Interviewer: The target is a DUF4304 domain-containing protein from Ignavibacteriota: MTPSDFSVTFSDILEHEFFYHELPEHLKEDFYAQNVSISLNFNFGWHVNDSLFGVKTSIAYRYPSEQGWFQMLAYESSTVYKVDNLLDYLTIMGDKSFDMQEDLLHHILQLTTSTARGILSVKTAGTPLAKIYLPVITTIEFIAPEGAPSEQQVQEEVVVSDALVQVSE

The starting nanobody is: QVQLQESGGGLVQAGGSLRLSCAASGSDISDYPVTWYRQAPGKQREWVATMMEDGSPNYASSVEGRFTLSRDNAKNTVYLQMNSLKPEDTAVYYCNLNDKRKGYWGQGTQVTVSS

Structure prediction before any mutation:
Amino acid sequence: MTPSDFSVTFSDILEHEFFYHELPEHLKEDFYAQNVSISLNFNFGWHVNDSLFGVKTSIAYRYPSEQGWFQMLAYESSTVYKVDNLLDYLTIMGDKSFDMQEDLLHHILQLTTSTARGILSVKTAGTPLAKIYLPVITTIEFIAPEGAPSEQQVQEEVVVSDALVQVSE
Amino acid sequence: QVQLQESGGGLVQAGGSLRLSCAASGSDISDYPVTWYRQAPGKQREWVATMMEDGSPNYASSVEGRFTLSRDNAKNTVYLQMNSLKPEDTAVYYCNLNDKRKGYWGQGTQVTVSS
Repeated sequence: MTPSDFSVTFSDILEHEFFYHELPEHLKEDFYAQNVSISLNFNFGWHVNDSLFGVKTSIAYRYPSEQGWFQMLAYESSTVYKVDNLLDYLTIMGDKSFDMQEDLLHHILQLTTSTARGILSVKTAGTPLAKIYLPVITTIEFIAPEGAPSEQQVQEEVVVSDALVQVSE
Repeated sequence: QVQLQESGGGLVQAGGSLRLSCAASGSDISDYPVTWYRQAPGKQREWVATMMEDGSPNYASSVEGRFTLSRDNAKNTVYLQMNSLKPEDTAVYYCNLNDKRKGYWGQGTQVTVSS
């Protein structure tokens, strides 16, 4: 396999939302870290002329309760990359639909989730979530921890380009 | 080595039609996506349409319903039929073949739509 000659640099990291809510007291007493469910969703955007590719990442940490799930944490951010010669790797298939060279997309998702993992480690310091890390993405498909909420998980290649619209000239 | 040649541009009145051709050599057009872009003077390059390997066409919303992709594998050529042309369709049209490591470009063909 010949290595790809990607040139990828960070252009921006934009936080859209963060909150953390402590568990109710009766759940705190019996807190078990392995019961935490993590959901992770990506939306993508691009700007052809500036060779920008953006990933909007939406993350939630939830804990089971008597009434279903308690949302302990929500985090949403966009990471915008400069990809030299982006159109060598990207095929546009619609206003919000694309195909990308698999190694490049995997590399970008690894960068994006590693950035979010680092940010969340600082934001959750001193909380029960402090050592509950985002999973490592090993494929392009959606990955959720065991015990995820019901089938309300949203995902798809639906691309929201809000971050890229704000960045484009 | 992959080479692309666009042809079929020209001057046409608003409401008229043109058919652009993208002829490829050095690669089969059915092996990779073939994409049309356009660029008007002083404007940013704009995606127009993509023919996927399997022959599925995709269109930008600004041209959907007016432009139609087709291809002839025997002639190794992708066509863009442009109907109901508007002055804002005036641009240099480029075809691109993307093998996911490198994009190959033609030299472009000028389309001018007069009002």

Designer: Nothing here is measured; all structures and effects on binding are computed predictions.

Interviewer: Numbering sequentially along each chain, what do Arg101→Tyr and Gly103→Asn in the binder's CDR3 do?

Designer: They are expected to reduce affinity sharply. Both original residues hydrogen-bond through their backbones to target Asp88, whereas the variant has no reliable docked position. Either mutation could be responsible. The starting design remains the baseline.

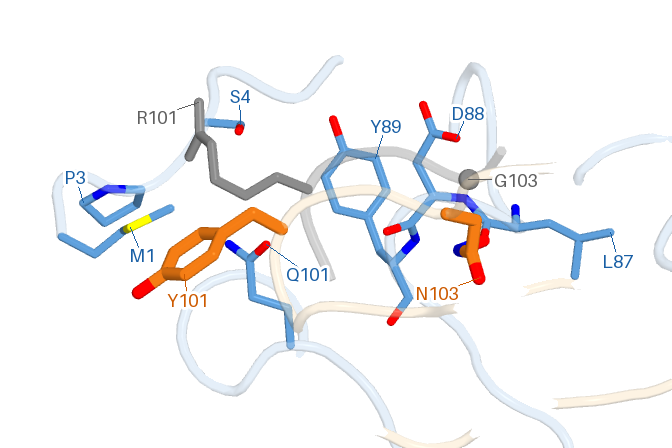
Arg101→Tyr and Gly103→Asn near target Leu87, Asp88 and Tyr89, with old side chains gray, new ones orange and target residues blue. The close-ups each come from a single predicted structure, whose polar contacts are dashed; the discussion ignores those that don't recur across predictions.

Interviewer: What about Lys100→His in the same loop?

Designer: Predicted affinity is about the same, so lysine stays. It forms a salt bridge with target Asp99 and rests against Gln101, while histidine only grazes them. That suggests the salt bridge is dispensable here.

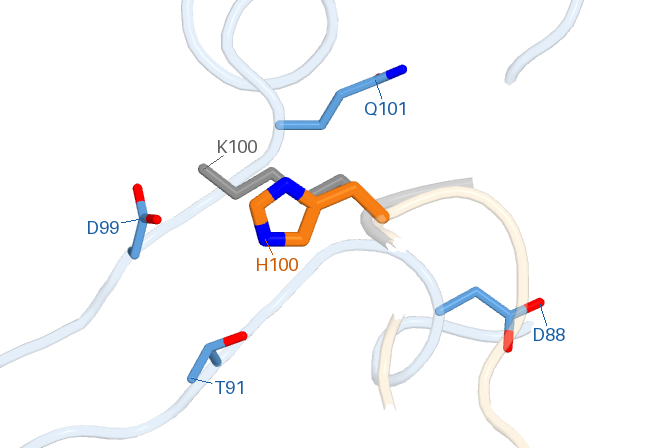
Lys100→His beside target Asp99 and Gln101.

Interviewer: And Asn58→Tyr in CDR2, with Gly103→Met?

Designer: This variant scores far below the baseline. Asn58 originally lies against target Met93 and Gly103 bonds to target Asp88, but now the complex is uncertain. Replacing glycine again raises suspicion, though tyrosine's effect cannot be separated.

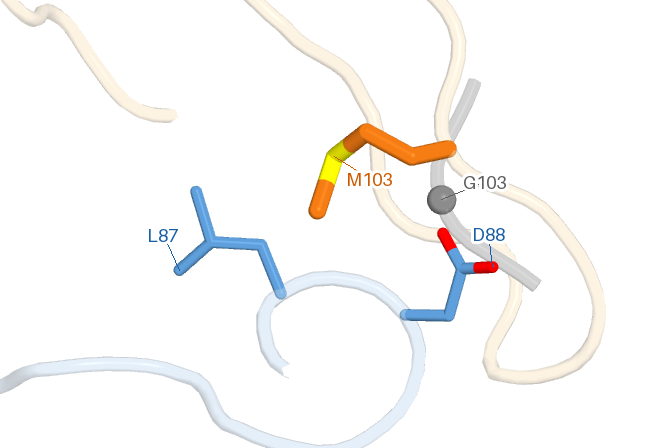
Gly103→Met beside target Leu87 and Asp88.

Interviewer: How does Thr50→Asn in CDR2 fare?

Designer: It is a poorer predicted binder. Threonine hydrogen-bonds to the backbone of target Ile92, on a strand that asparagine merely brushes. Both are polar, but the longer amide probably cannot reproduce the hydroxyl's geometry.

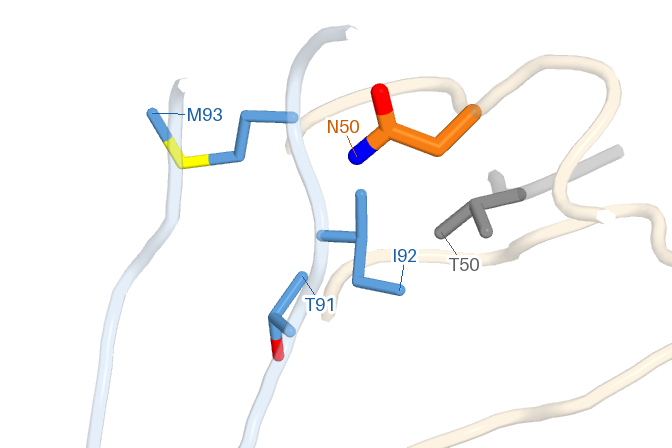
Thr50→Asn near target Thr91, Ile92 and Met93.

Interviewer: What does Gly103→Tyr do alone?

Designer: Predicted affinity is much lower. An interface with glycine's backbone bonded to target Asp88 gives way to no convincing arrangement. Every replacement so far fits the idea that this spot needs glycine's small size or backbone freedom.

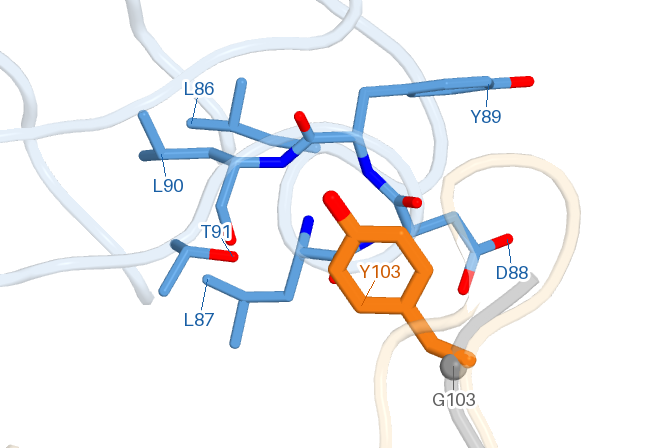
Gly103→Tyr, overlaid on the earlier pose, near target Leu87, Asp88 and Tyr89.

Interviewer: What happens with Pro33→Gln in CDR1?

Designer: It is expected to enhance affinity and becomes the baseline. Proline simply rests on target Thr91; glutamine keeps that contact and hydrogen-bonds to target Thr91 and Asp99. Its amide plausibly satisfies polar groups that proline's ring cannot. Binder Thr50 also gains packing against Thr91, binder Asn98 a hydrogen bond to it, and binder Lys100 packing against Asp99.

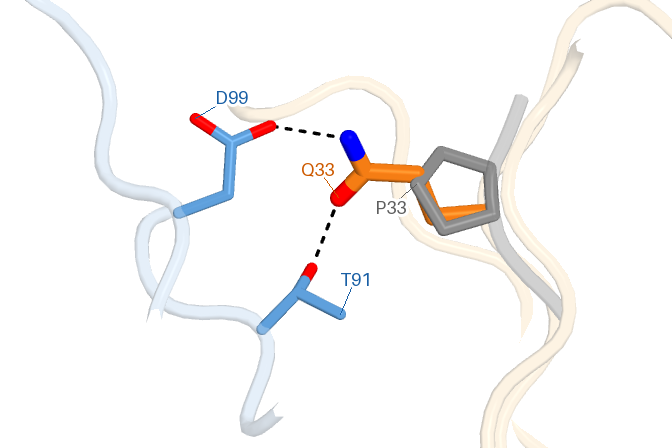
Pro33→Gln beside target Thr91 and Asp99.

Interviewer: With Gln33 in place, what about Asn58→Ile?

Designer: It is far inferior by the score. Isoleucine meets target Met93 as asparagine does, but binder Asn98 loses its bond to target Thr91. A hydrophobic partner seems natural for methionine, yet this branched one may shift the interface.

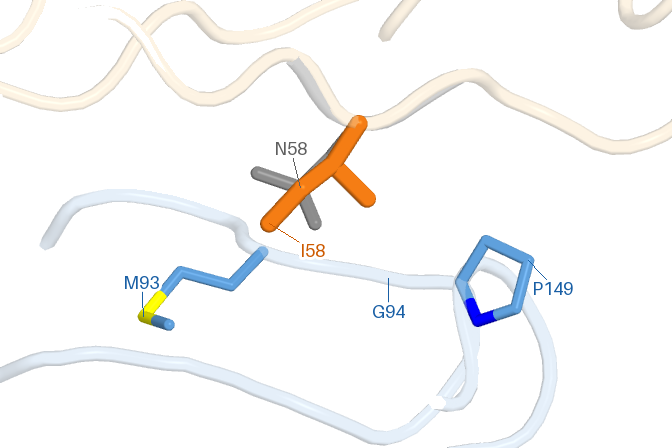
Asn58→Ile near target Met93 and Gly94, with the old binder overlaid on the new pose.

Interviewer: And Gln33→Glu together with Asn96→Asp in CDR3?

Designer: The pair scores far below the baseline. Gln33 bonds to target Thr91 and Asp99, and Asn96 skims target Leu87; the variant cannot be placed with confidence. Glutamate might repel Asp99, but this pair does not isolate that effect.

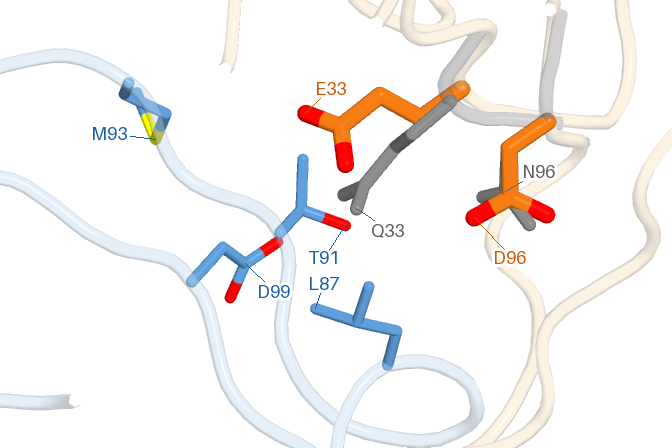
Gln33→Glu and Asn96→Asp, overlaid on the earlier pose, near target Leu87, Thr91 and Asp99.

Interviewer: How about Asn58→Leu?

Designer: It is a much poorer predicted binder. As with isoleucine, contact with target Met93 persists while the bond from binder Asn98 to target Thr91 disappears. Hydrophobicity alone seems insufficient, wherever the side chain branches.

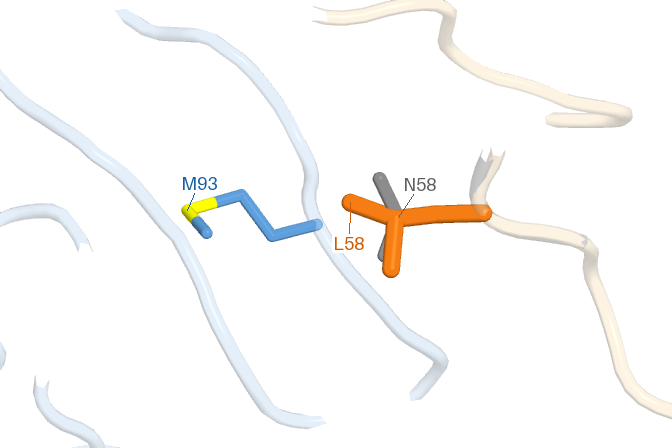
Asn58→Leu beside target Met93, with the old binder overlaid on the new pose.

Interviewer: What do Lys100→Arg and Lys102→Arg do in CDR3?

Designer: They score level with the baseline, so both lysines stay. Arg100 preserves the salt bridge to target Asp99 and the contact with Gln101, while either residue at binder position 102 hardly reaches target Asp88. Charge is conserved, and the contacts change little.

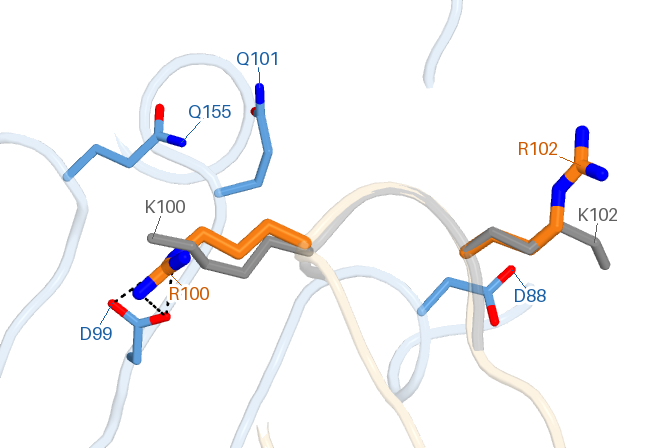
Lys100→Arg and Lys102→Arg near target Asp88, Asp99 and Gln101, with the old binder overlaid on the new pose.

Interviewer: And Lys100→Ala?

Designer: Predicted affinity is far lower. Alanine gives up the salt bridge and the packing along target Asp99, Met100 and Gln101. Binder Asn98 also trades its bonds to target Leu90 and Thr91 for one to Asp88's backbone. Since histidine is tolerated in the starting design, side-chain size may matter more than charge.

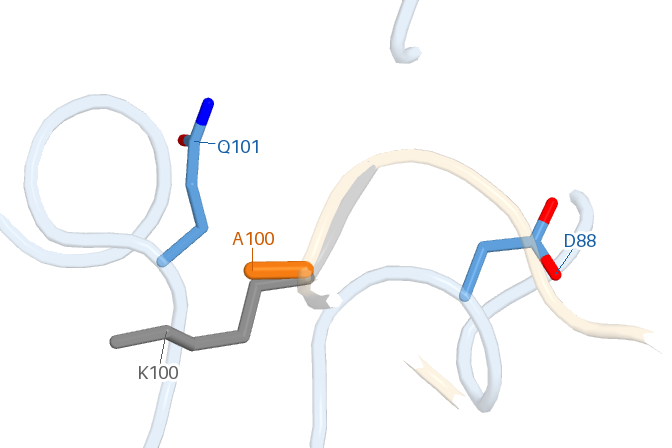
Lys100→Ala near target Asp88 and Gln101, with the old binder overlaid on the new pose.

Interviewer: What about Met52→Phe in CDR2, with Lys100→Arg?

Designer: Together they are expected to reduce affinity greatly. The original residues contact target Met93 and Asp99, respectively, but the variant finds no dependable fit. Arginine is tolerated in the earlier pair, so I suspect the rigid ring fits less well than flexible methionine.

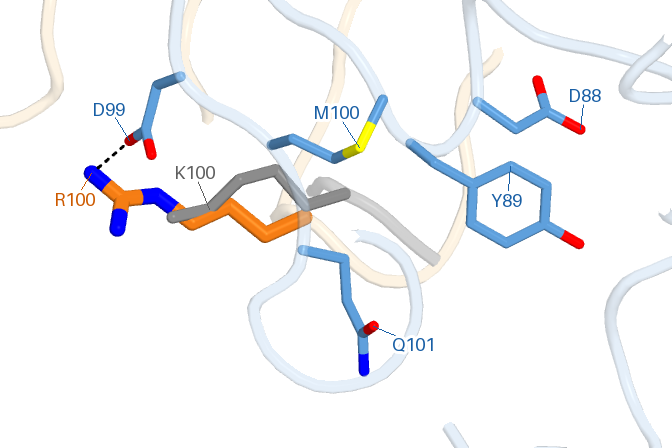
Lys100→Arg near target Asp99, Met100 and Gln101.

Interviewer: How do Thr35→Leu in CDR1 and Thr50→Ile fare?

Designer: This variant is markedly inferior by the score. Leucine presses on target Thr91, which Thr35 only grazes. Isoleucine meets target Met93 but lacks the hydroxyl that bonds to Ile92's backbone. Binder Asn58 and Ser61 gain hydrogen bonds, while Asn98 loses those to target Leu90 and Thr91. The new contacts apparently cannot repay the bonds lost along this strand.

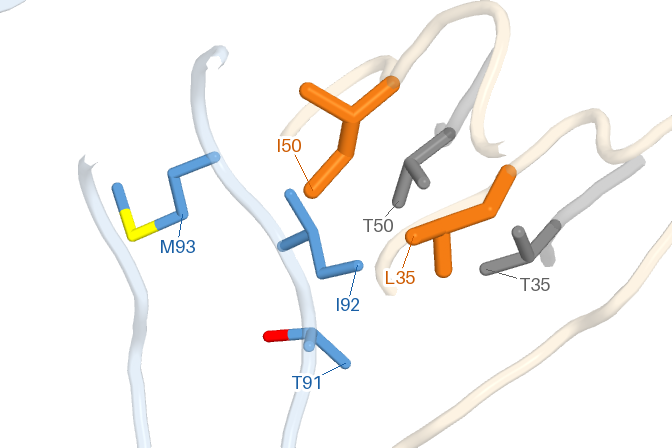
Thr50→Ile and Thr35→Leu near target Thr91, Ile92 and Met93.

Interviewer: What does Asn98→Tyr do in CDR3?

Designer: It scores far below the baseline. Asparagine bonds to target Thr91 and the backbones of Leu87 and Leu90; with tyrosine, no trustworthy complex emerges. The ring is probably too large for the compact amide's place.

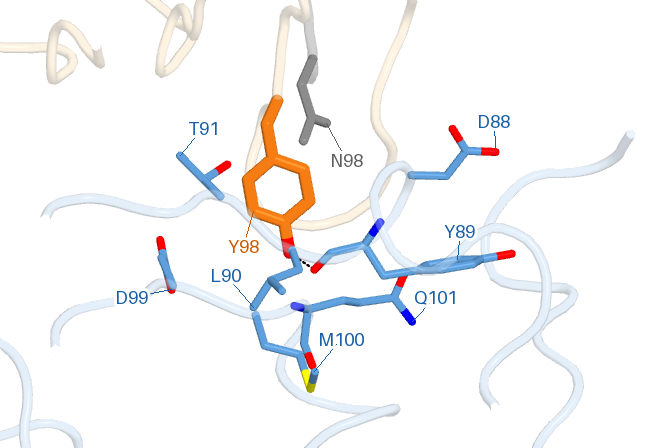
Asn98→Tyr near target Tyr89, Leu90 and Thr91.

Interviewer: And Asn96→Asp with Arg101→Ser?

Designer: That makes a much poorer predicted binder. The baseline has Asn96 near target Leu87 and Arg101 bonded backbone to backbone with target Asp88, while the variant's placement is unresolved. Serine could in principle keep a backbone bond, so those contacts do not explain the drop.

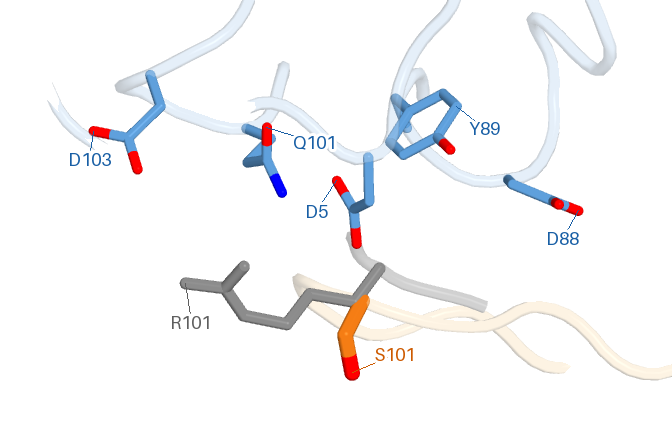
Arg101→Ser, overlaid on the earlier pose, near target Asp88 and Tyr89.

Interviewer: What about Asn96→Asp by itself?

Designer: Predicted affinity is much lower. Asparagine's light touch on target Leu87 gives way to uncertain docking, perhaps because a charge is costly beside that nonpolar side chain. This mutation could account for both earlier pairs containing it, leaving Glu33 and Ser101 unjudged.

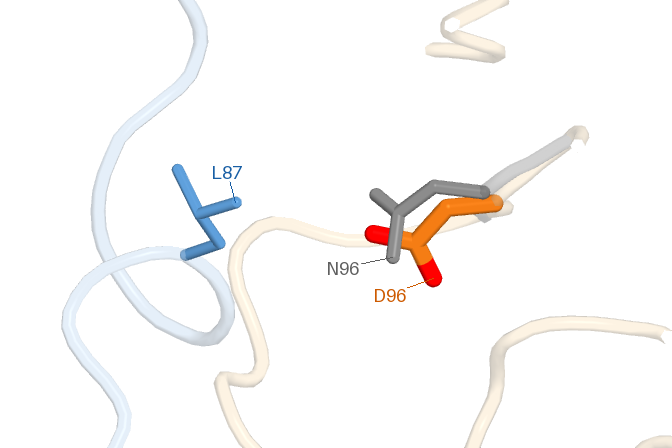
Asn96→Asp, overlaid on the earlier pose, beside target Leu87.

Interviewer: What happens with Asn58→Phe and Asn96→Met?

Designer: The variant scores above the baseline and replaces it. Phenylalanine maintains contact with target Met93, and methionine settles against target Leu87, which asparagine scarcely reaches. Binder Asn98 loses its bonds to the backbones of target Leu87 and Leu90. Better nonpolar packing may outweigh that loss, though neither mutation can take the credit alone.

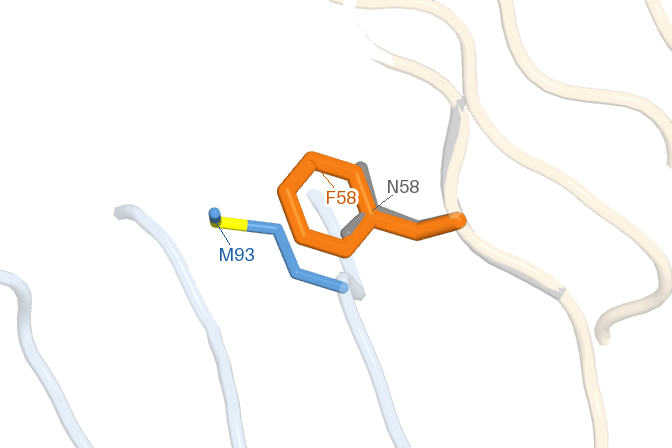
Asn58→Phe beside target Met93, with the old binder overlaid on the new pose.

Interviewer: From there, what does Phe58→Leu do?

Designer: It is expected to reduce affinity steeply, so phenylalanine stays. The ring lies against target Met93, whereas the leucine variant has no convincing placement. Flat groups, whether amide or ring, may fit here better than branched aliphatic ones.

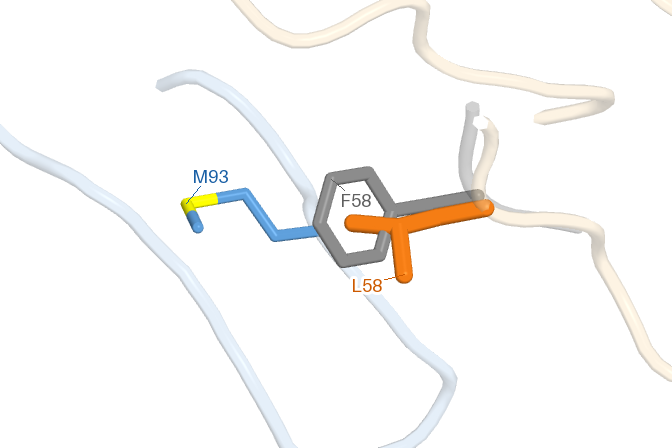
Phe58→Leu beside target Met93.

Interviewer: Which design is best overall?

Designer: The one carrying Pro33→Gln, Asn58→Phe and Asn96→Met. It is a far better predicted binder than the start, with a confidently modelled interface.

Its sequence is: QVQLQESGGGLVQAGGSLRLSCAASGSDISDYQVTWYRQAPGKQREWVATMMEDGSPFYASSVEGRFTLSRDNAKNTVYLQMNSLKPEDTAVYYCMLNDKRKGYWGQGTQVTVSS

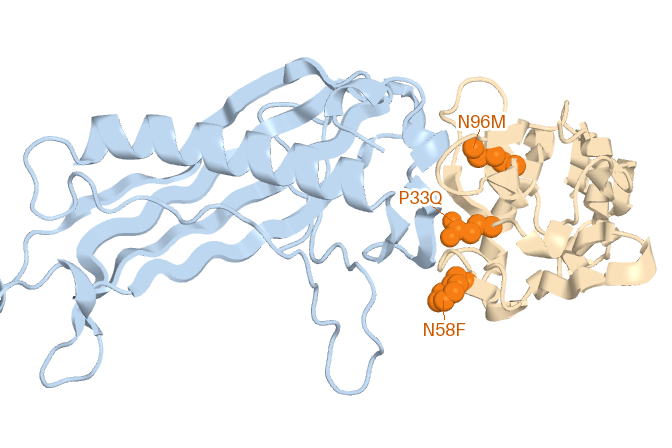
The final complex, with the target pale blue, the binder pale orange, and binder Gln33, Phe58 and Met96 as orange spheres.

Interviewer: What does this target want from a binder?

Designer: The predictions favor well-placed polar groups along the target's strands: binder Gln33 bonding to Thr91 and Asp99, binder Asn98 to Thr91, and binder Thr50 to Ile92's backbone. Binder position 100 suits a sizeable polar or positive side chain facing target Asp99, while the backbones of binder Arg101 and Gly103 hold target Asp88.

They also favor nonpolar packing on either side, with binder Tyr37, Met96 and Trp105 around target Leu87, and binder Trp47, Met52 and Phe58 around target Met93.

In the binder, they argue against replacing Gly103 or Thr50, and against aspartate at 96, a bulky ring at 98, alanine at 100, and leucine or isoleucine at 58.